Computed effects of edits to an antibody Fv against a head-to-tail stopper

The target was the head-to-tail stopper from Caudoviricetes.

Target sequence (residues cited without a prefix): MKQPTMYQHVKLDPAAAAEVGKANLAAEVWTVEFIRPTKQDVVLVNTADAREGKGHMRRLERVPFSALIPAE

Starting Fv (heavy chain H: and light chain L:, each numbered sequentially): VH: EVQLVESGGGLIQPGGSLRLSCAASGLDLRIYYISWVRQAPGKGLEWVSVLKLAGRTLYAGSVKGRFTISRDNSKNTLYLQMNSLRAEDTAVYYCARDAQTENGAVWGQGTTVTVSS VL: DIQMTQSPSSLSASVGDRVTITCRASQSDDYTFNWYQQKPGKAPKLLIYADITLQSGVPSRFSGSGSGTDFTLTISSLQPEDFATYYCQQIDPRQAGTFGPGTKVDIK

Modelled complex:
Amino acid sequence: MKQPTMYQHVKLDPAAAAEVGKANLAAEVWTVEFIRPTKQDVVLVNTADAREGKGHMRRLERVPFSALIPAE
Amino acid sequence: EVQLVESGGGLIQPGGSLRLSCAASGLDLRIYYISWVRQAPGKGLEWVSVLKLAGRTLYAGSVKGRFTISRDNSKNTLYLQMNSLRAEDTAVYYCARDAQTENGAVWGQGTTVTVSS
Amino acid sequence: DIQMTQSPSSLSASVGDRVTITCRASQSDDYTFNWYQQKPGKAPKLLIYADITLQSGVPSRFSGSGSGTDFTLTISSLQPEDFATYYCQQIDPRQAGTFGPGTKVDIK
Repeated sequence: MKQPTMYQHVKLDPAAAAEVGKANLAAEVWTVEFIRPTKQDVVLVNTADAREGKGHMRRLERVPFSALIPAE
Repeated sequence: EVQLVESGGGLIQPGGSLRLSCAASGLDLRIYYISWVRQAPGKGLEWVSVLKLAGRTLYAGSVKGRFTISRDNSKNTLYLQMNSLRAEDTAVYYCARDAQTENGAVWGQGTTVTVSS
Repeated sequence: DIQMTQSPSSLSASVGDRVTITCRASQSDDYTFNWYQQKPGKAPKLLIYADITLQSGVPSRFSGSGSGTDFTLTISSLQPEDFATYYCQQIDPRQAGTFGPGTKVDIK
């Protein structure tokens, strides 16, 4: 993904997720919560966890732009 | 157009309580992170609190336990409930949307809180 | 707790001068920096966000640079309307933001 935006809904590219042993996360939808353009990475929070409003929210930190695809 | 308008400031005695409002138009407070930032007379900017996705909140140490940030979705309005007010809470209070959005940062004009005997 | 300093605390400069303002934070990991301009009686105006990104509508004479704990706002050719106080802000990925103490720029 060239330039993600704040609050955008994204998925992990399936190959990128599999490469780091996170293939189970490839179907999940994530929300962009923080962007570092100079590092070209983001922080993601799990969109379903965020909608529930409680408990621990799954977070992925330092996710490169290249691992992101738009959610449908 | 996106606008944030603060209200509810005034003069209050130490130990008192006050609720500030931030009315939003042109944006949906459910999906944007909105902060309170304050500025004491003649002083710099101080971050106070943020309301995040899913109702998650974060506070500056100086206000934690005394201030509560919340939102009323039906009115598209953010609130800051301020309890146990102290003289050092005297400031202009701004609400602000963060900078990393499509339309950039949005700041209100501010509302003034004075805590004095 | 993040400690922020700005240097200088104030300066006077002439129209056309190159002005630099430095912000230093006590921690650097995972954070980004914003720069704000504030004129008396007005709300702050965002100039630079995410370290180096110029906010829409901000003149190109403003630029951000730096890395780690040290970040710099540069005004390449100072204009009369740039008389203001400038604040840096460090943004935590969890959205806590710490402001620097500010730098007052007076036009000579």

All structures and binding effects described here were predicted computationally, and none is an experimental finding.

Step 1 applied H:p.Leu53Phe + L:p.Tyr31Ser + L:p.Arg94Asn to the starting Fv. H:Leu53 in CDR-H2 had rested on Thr31, L:Tyr31 had no steady contact, and L:Arg94 had paired with Glu61 close to the like-charged Arg59. The variant was a better predicted binder and became the working design. H:Phe53 reached across Tyr7, Thr31, Val45, Ala50 and Met57, while L:Ser31 and L:Asn94 grazed Phe34 and Arg59, respectively. Fuller coverage of a largely nonpolar patch and reduced charge repulsion may both have contributed.

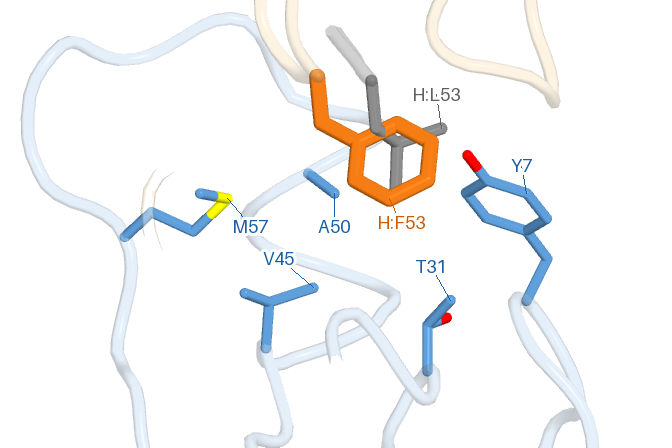
H:p.Leu53Phe with target Tyr7, Thr31, Val45, Ala50 and Met57, showing the old side chain in gray, the new in orange and target residues in blue. Each close-up shows one of several predicted models, with close polar atoms joined by dashes; the discussion ignores those that don't recur across predictions.

Step 2 combined H:p.Ile31Thr + H:p.Ala54Ile + L:p.Ser31Asp. H:Ala54 had lain against Ala50 and Gly53, while H:Ile31 brushed Tyr7 and L:Ser31 brushed Phe34. The combination was predicted to be damaging and was discarded. No reliable pose was obtained, so contacts could not explain the loss, although branched isoleucine may have been too bulky at H:54.

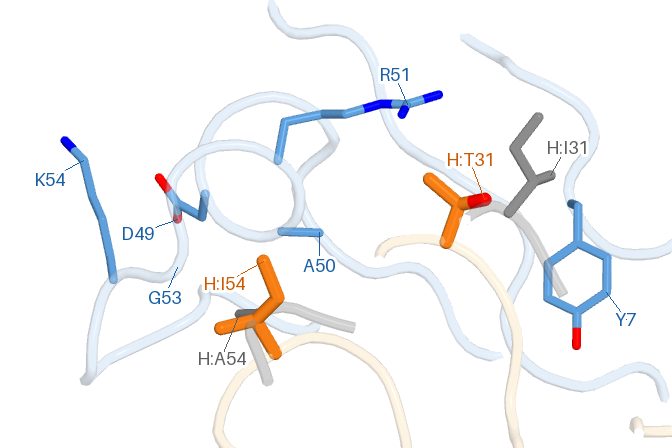
H:p.Ala54Ile + H:p.Ile31Thr with target Tyr7, Ala50, Arg51 and Gly53.

Step 3 introduced H:p.Thr101Ser + L:p.Pro93Asp. H:Thr101 in CDR-H3 had touched Tyr7, and L:Pro93 in CDR-L3 had packed against Phe34 while its backbone hydrogen-bonded to Arg59. The pair was far inferior by the score and was dropped. The Fv could not be placed with confidence. Replacing a rigid, nonpolar proline with a carboxylate beside Phe34 was a plausible cause, but the edits were not separated.

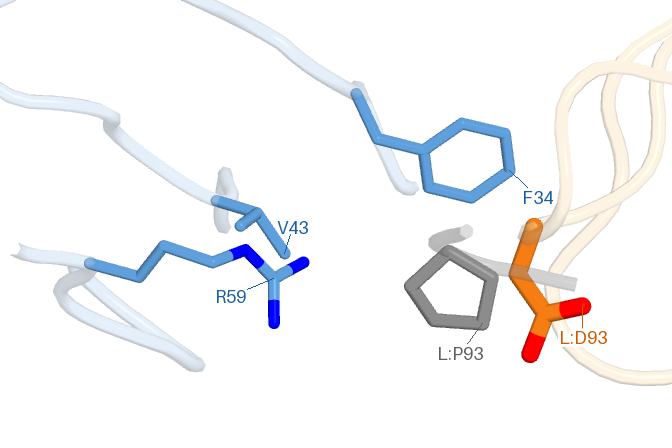
L:p.Pro93Asp with target Phe34, Val43 and Arg59.

Step 4 comprised H:p.Ile31Leu + H:p.Phe53Leu + L:p.Ile91Tyr. H:Ile31 had grazed Tyr7, H:Phe53 had covered the patch around Thr31 and Val45, and L:Ile91 had contacted Phe34. The result was a poorer predicted binder and was not kept. Its pose was uncertain. A cost for losing the H:53 ring would agree with step 1, though crowding by L:Tyr91 was also possible.

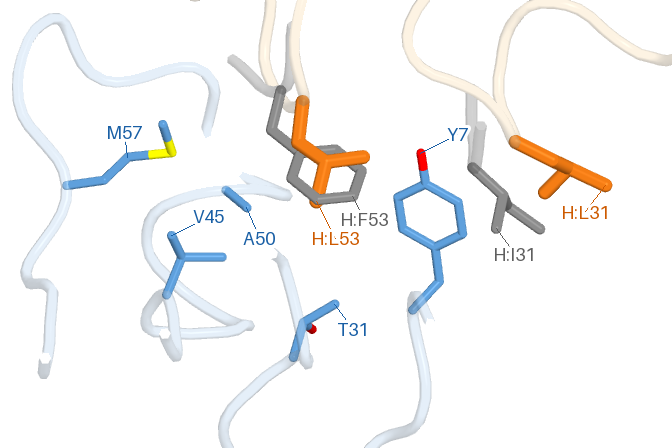
H:p.Phe53Leu + H:p.Ile31Leu with target Tyr7, Thr31, Val45, Ala50 and Met57.

In step 5, L:p.Ser31Arg + L:p.Asp51Leu replaced residues in marginal contact with Phe34 and Thr38, respectively. The edits were predicted to be tolerated, but brought no gain and were not retained. L:Arg31 just reached Pro37, and L:Leu51 had no steady partner. The pose shifted, adding heavy-chain contacts with His9 and Arg51 while losing some with Tyr7 and Glu33, changes that perhaps offset each other.

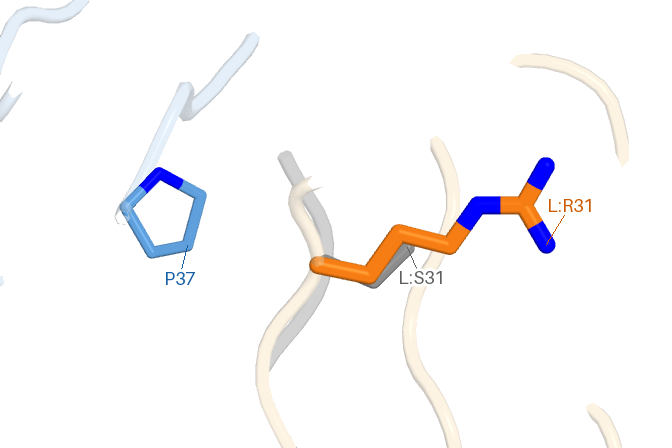
L:p.Ser31Arg with target Pro37, the old binder superimposed on the new pose.

Step 6 tested H:p.Tyr32Lys in CDR-H1, where the tyrosine had leaned on Tyr7. The variant was about equal by the score, and the working design stood. H:Lys32 also packed against Tyr7, presumably through its methylene groups, suggesting that this contact did not require a ring.

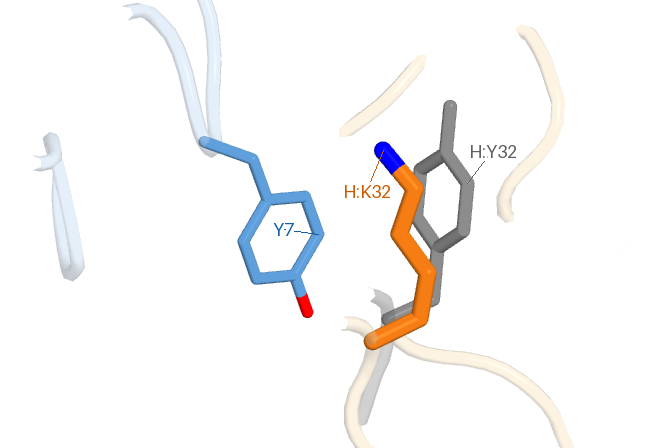
H:p.Tyr32Lys with target Tyr7.

Step 7 made the neighboring edit H:p.Tyr33His. The tyrosine had packed against Glu33 and hydrogen-bonded to it, while its backbone bonded to Tyr7. The edit was predicted to stabilize the complex and was carried forward. H:His33 kept the backbone bond, packed against Tyr7 and hydrogen-bonded to the main chain of Glu33. The smaller polar ring probably fitted these strand residues better.

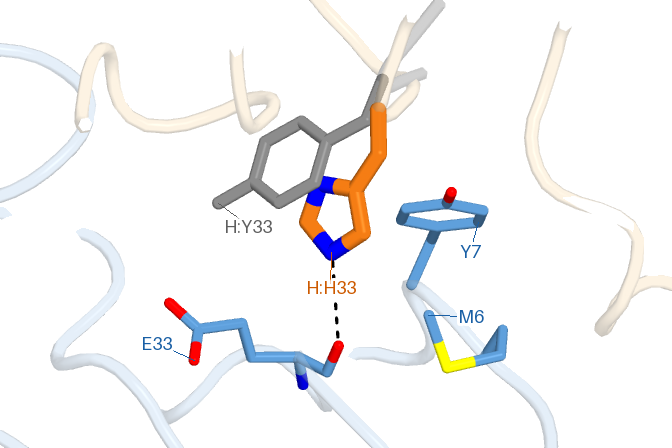
H:p.Tyr33His with target Met6, Tyr7 and Glu33.

Step 8 combined H:p.Arg56Trp + L:p.Ala50Trp + L:p.Asn94Glu. H:Arg56 had sat near the like-charged Arg59, L:Ala50 had touched Pro37, and L:Asn94 had hydrogen-bonded to Arg59 and Glu61. The predicted effect was neutral, and the set was not adopted. H:Trp56 met Met57, L:Trp50 covered Ile35 and Pro37, and L:Glu94 formed a salt bridge with Arg59. Repulsion between L:Glu94 and nearby Glu61 may have cancelled any benefit.

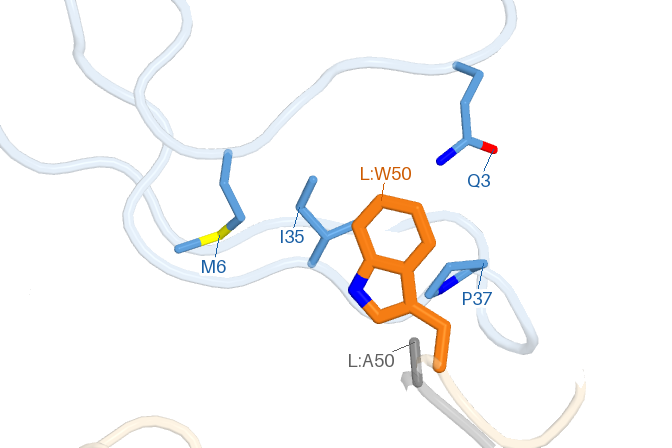
L:p.Ala50Trp with target Gln3, Met6, Ile35 and Pro37.

In step 9, L:p.Asn94Ser alone replaced the amide bonded to Arg59 and Glu61. It was predicted to be tolerated without benefit, so asparagine stayed. L:Ser94 made no lasting contact, which implied that those hydrogen bonds were worth little, perhaps because water could replace them.

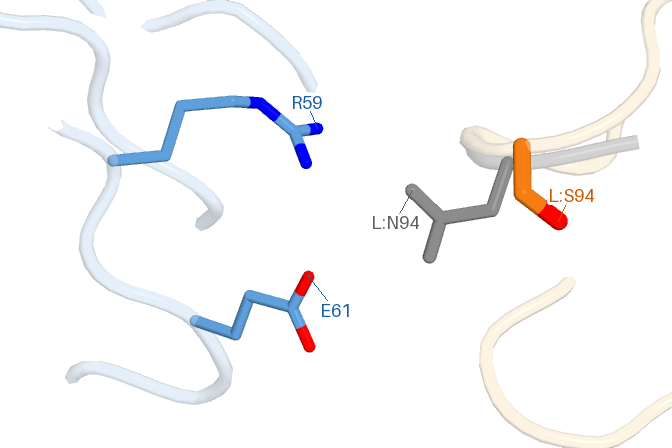
L:p.Asn94Ser with target Arg59 and Glu61.

Step 10 introduced H:p.Ile34Met + H:p.Phe53Leu + L:p.Asn94Ser. H:Ile34 had no steady target contact, H:Phe53 had lain on Tyr7, Thr31, Glu33 and Val45, and L:Asn94 had bonded to Arg59 and Glu61. This much poorer predicted binder was rejected. H:Leu53 retained only Tyr7 and Thr31, and neither other new residue engaged the target. Since the serine edit was neutral alone, lost aromatic packing was the likeliest cause, although H:Met34 could have disturbed the Fv internally.

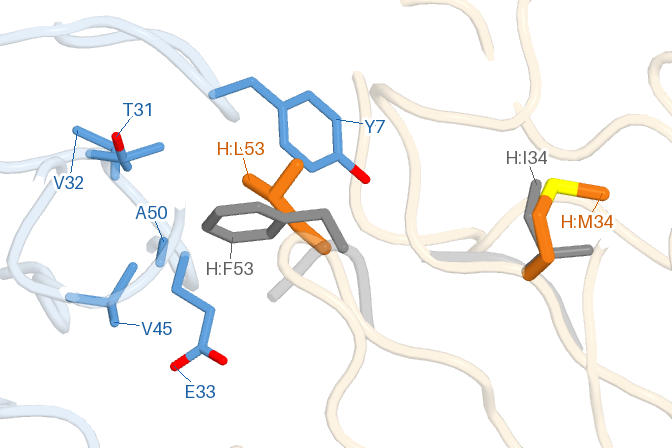
H:p.Phe53Leu + H:p.Ile34Met with target Tyr7, Thr31, Glu33 and Val45.

Step 11 paired H:p.Tyr32Phe + L:p.Ser31Arg, at positions that had packed against Tyr7 and skimmed Arg36, respectively. Predicted binding was essentially unchanged, and neither edit was kept. Both new residues preserved those contacts, so the H:Tyr32 hydroxyl appeared dispensable.

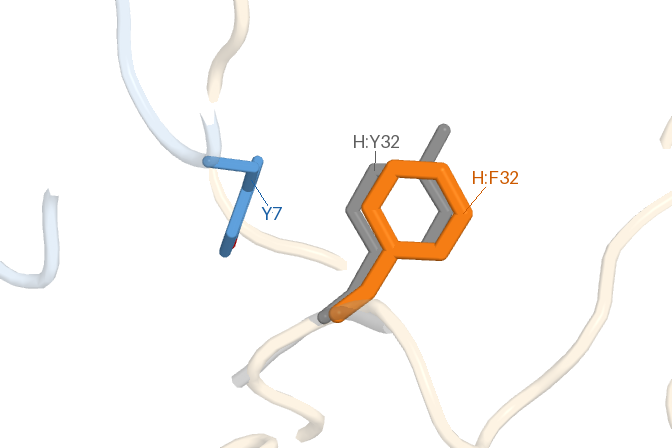
H:p.Tyr32Phe with target Tyr7.

Step 12 applied H:p.Ile31Asp + H:p.Ala54Ser. The isoleucine had scarcely reached Tyr7, and the alanine had contacted Ala50 and Met57. The pair was predicted to be advantageous and entered the working design. H:Asp31 formed a salt bridge with Arg51 on a target helix, and H:Ser54 stayed against Met57. Giving an underused position a charge partner probably helped, despite the proximity of H:Arg30 to Arg51, but neither edit was tested alone.

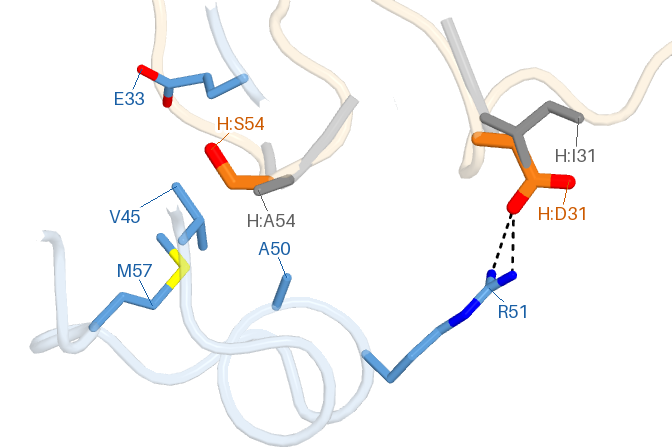
H:p.Ala54Ser + H:p.Ile31Asp with target Ala50, Arg51 and Met57.

Step 13 comprised H:p.Tyr32His + L:p.Pro93Ile + L:p.Asn94Arg. H:Tyr32 had touched Tyr7, L:Pro93 had touched Phe34 and Val43, and both light-chain residues had hydrogen-bonded to Arg59. The variant was comparable by the score and was set aside. H:His32 remained on Tyr7, and L:Arg94 found no steady partner. L:Ile93 kept the proline's packing and backbone bond and also reached Glu61, suggesting that nonpolar character mattered more there than the proline ring.

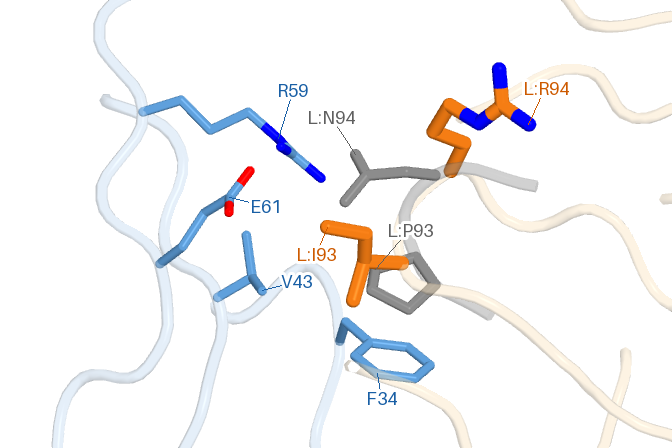
L:p.Pro93Ile + L:p.Asn94Arg with target Phe34, Val43, Arg59 and Glu61.

Step 14 tested H:p.His33Leu + L:p.Asp30Gln. H:His33 had engaged Tyr7 and the Glu33 backbone, and L:Asp30 in CDR-L1 had formed salt bridges with Arg36 and Arg62. The edits were predicted to destabilize the complex severely and were discarded. No dependable pose emerged. Leucine lacks a hydrogen-bonding side chain and glutamine lacks a charge, so either edit or both could have been responsible.

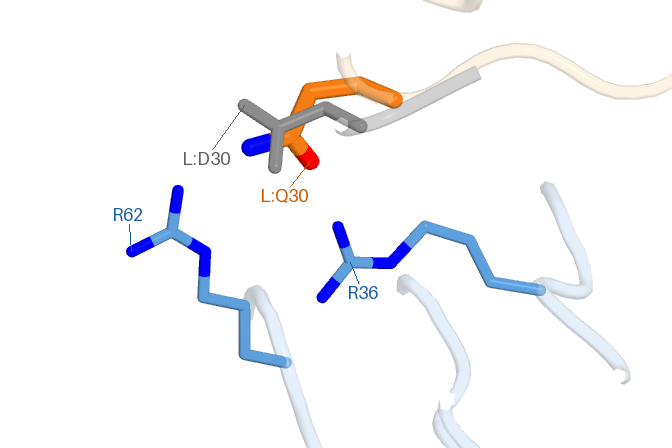
L:p.Asp30Gln with target Arg36 and Arg62.

In step 15, L:p.Gln95Tyr replaced a CDR-L3 residue that by then had no consistent target contact. The variant was superior by the score and became the working design. L:Tyr95 packed against Met6 and Phe34, nonpolar side chains well suited to an aromatic partner. This packing probably accounted for the gain, which came even though the model lost the salt bridge between H:Asp31 and Arg51.

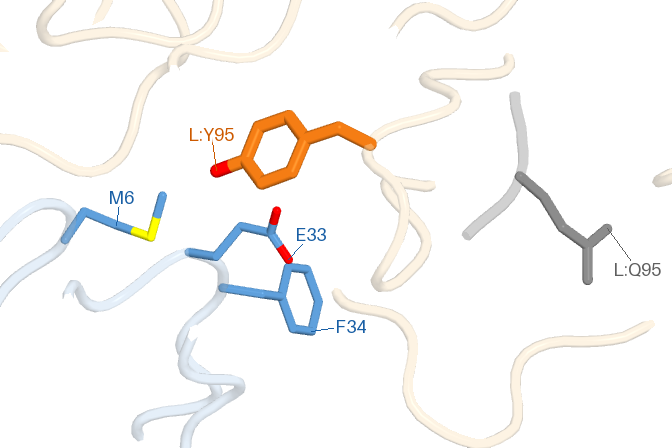
L:p.Gln95Tyr with target Met6, Glu33 and Phe34, the old binder superimposed on the new pose.

Step 16 combined H:p.Tyr32Trp + L:p.Ile52Leu + L:p.Tyr95Phe. H:Tyr32 had rested on Tyr7, L:Ile52 on Thr38, and L:Tyr95 on Met6 and Phe34. The set was inferior by the score and was dropped. H:Trp32 and L:Leu52 held the same partners, whereas L:Phe95 lost steady contact. The tyrosine hydroxyl may have helped to position the ring, although a cost from the other edits could not be excluded.

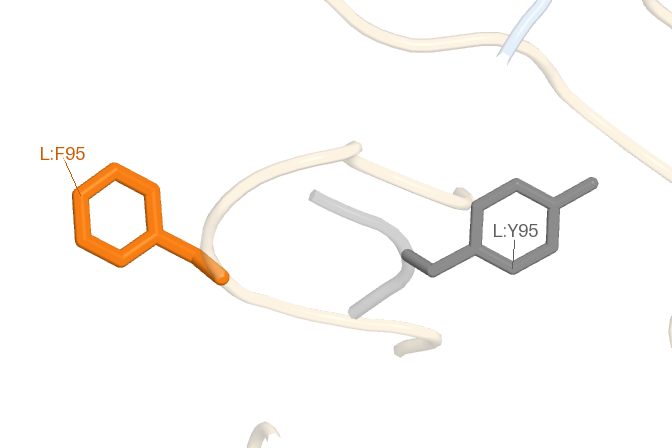
L:p.Tyr95Phe, the old binder superimposed on the new pose, with no target residue near enough to draw.

Step 17 introduced H:p.Tyr32His + H:p.Asp98Phe + L:p.Asp51Glu. H:Tyr32 had packed against Tyr7, H:Asp98 in CDR-H3 had hydrogen-bonded to it, and L:Asp51 in CDR-L2 had bonded to Thr38. The combination was predicted to be advantageous and was retained. H:His32 and L:Glu51 preserved their contacts and H:Phe98 had no steady one, so the edited sites offered no clear explanation. The effect may have been indirect, as H:Asp31 regained Arg51 and H:Phe53 regained Ala50.

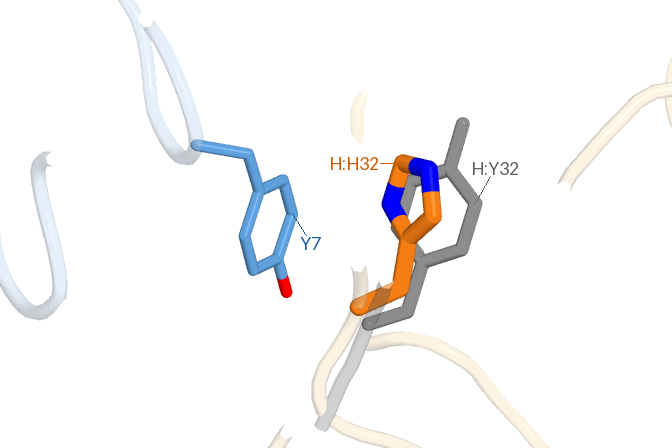
H:p.Tyr32His with target Tyr7.

Step 18 tested H:p.His33Tyr, replacing the residue that had packed against Tyr7 and bonded to the Glu33 backbone. The reversion was predicted to be strongly damaging, and histidine was kept. H:Tyr33 still contacted both residues, but its hydrogen bond to Glu33 no longer went to the main chain. Elsewhere, L:Tyr95 lost Met6 and H:Arg56 lost Met57. Together with step 7, this suggested that the site favored histidine's compact size and bonding geometry.

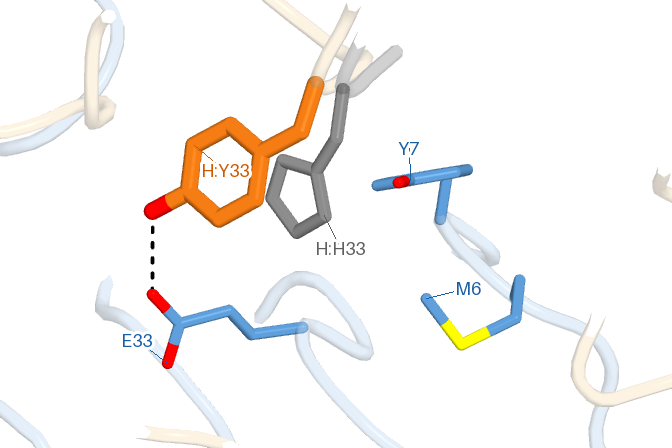
H:p.His33Tyr with target Met6, Tyr7 and Glu33.

The best design overall was that of step 17, which accumulated the edits of steps 1, 7, 12, 15 and 17. It was a far better predicted binder than the starting Fv, and its interface was modelled with confidence.

Final Fv: VH: EVQLVESGGGLIQPGGSLRLSCAASGLDLRDHHISWVRQAPGKGLEWVSVLKFSGRTLYAGSVKGRFTISRDNSKNTLYLQMNSLRAEDTAVYYCARFAQTENGAVWGQGTTVTVSS VL: DIQMTQSPSSLSASVGDRVTITCRASQSDDSTFNWYQQKPGKAPKLLIYAEITLQSGVPSRFSGSGSGTDFTLTISSLQPEDFATYYCQQIDPNYAGTFGPGTKVDIK

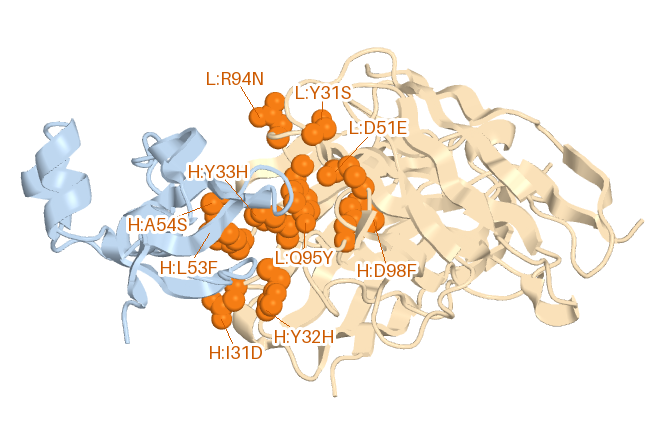
The whole final complex, with the target in pale blue, the binder in pale orange and side chains that differ from the start as orange spheres.

Overall, the predictions favored a binder that engaged the target's strands around Tyr7, Glu33 and Phe34 with well-fitted rings. Single edits supported histidine at H:33, against Tyr7 and the Glu33 backbone, and tyrosine at L:95, over Met6 and Phe34. Combined edits pointed to phenylalanine at H:53 and, less firmly, to a small residue at H:54 and a nonpolar one at L:93. They were also consistent with a preference for acidic residues facing the target's arginines, namely H:Asp31 opposite Arg51 and L:Asp30 opposite Arg36 and Arg62. H:32 and L:94 accepted varied side chains. The predictions argued most directly against tyrosine at H:33. They also disfavored variants carrying leucine at H:33 or H:53, isoleucine at H:54, glutamine at L:30, aspartate at L:93 or phenylalanine at L:95, although each of these was assessed only alongside other edits.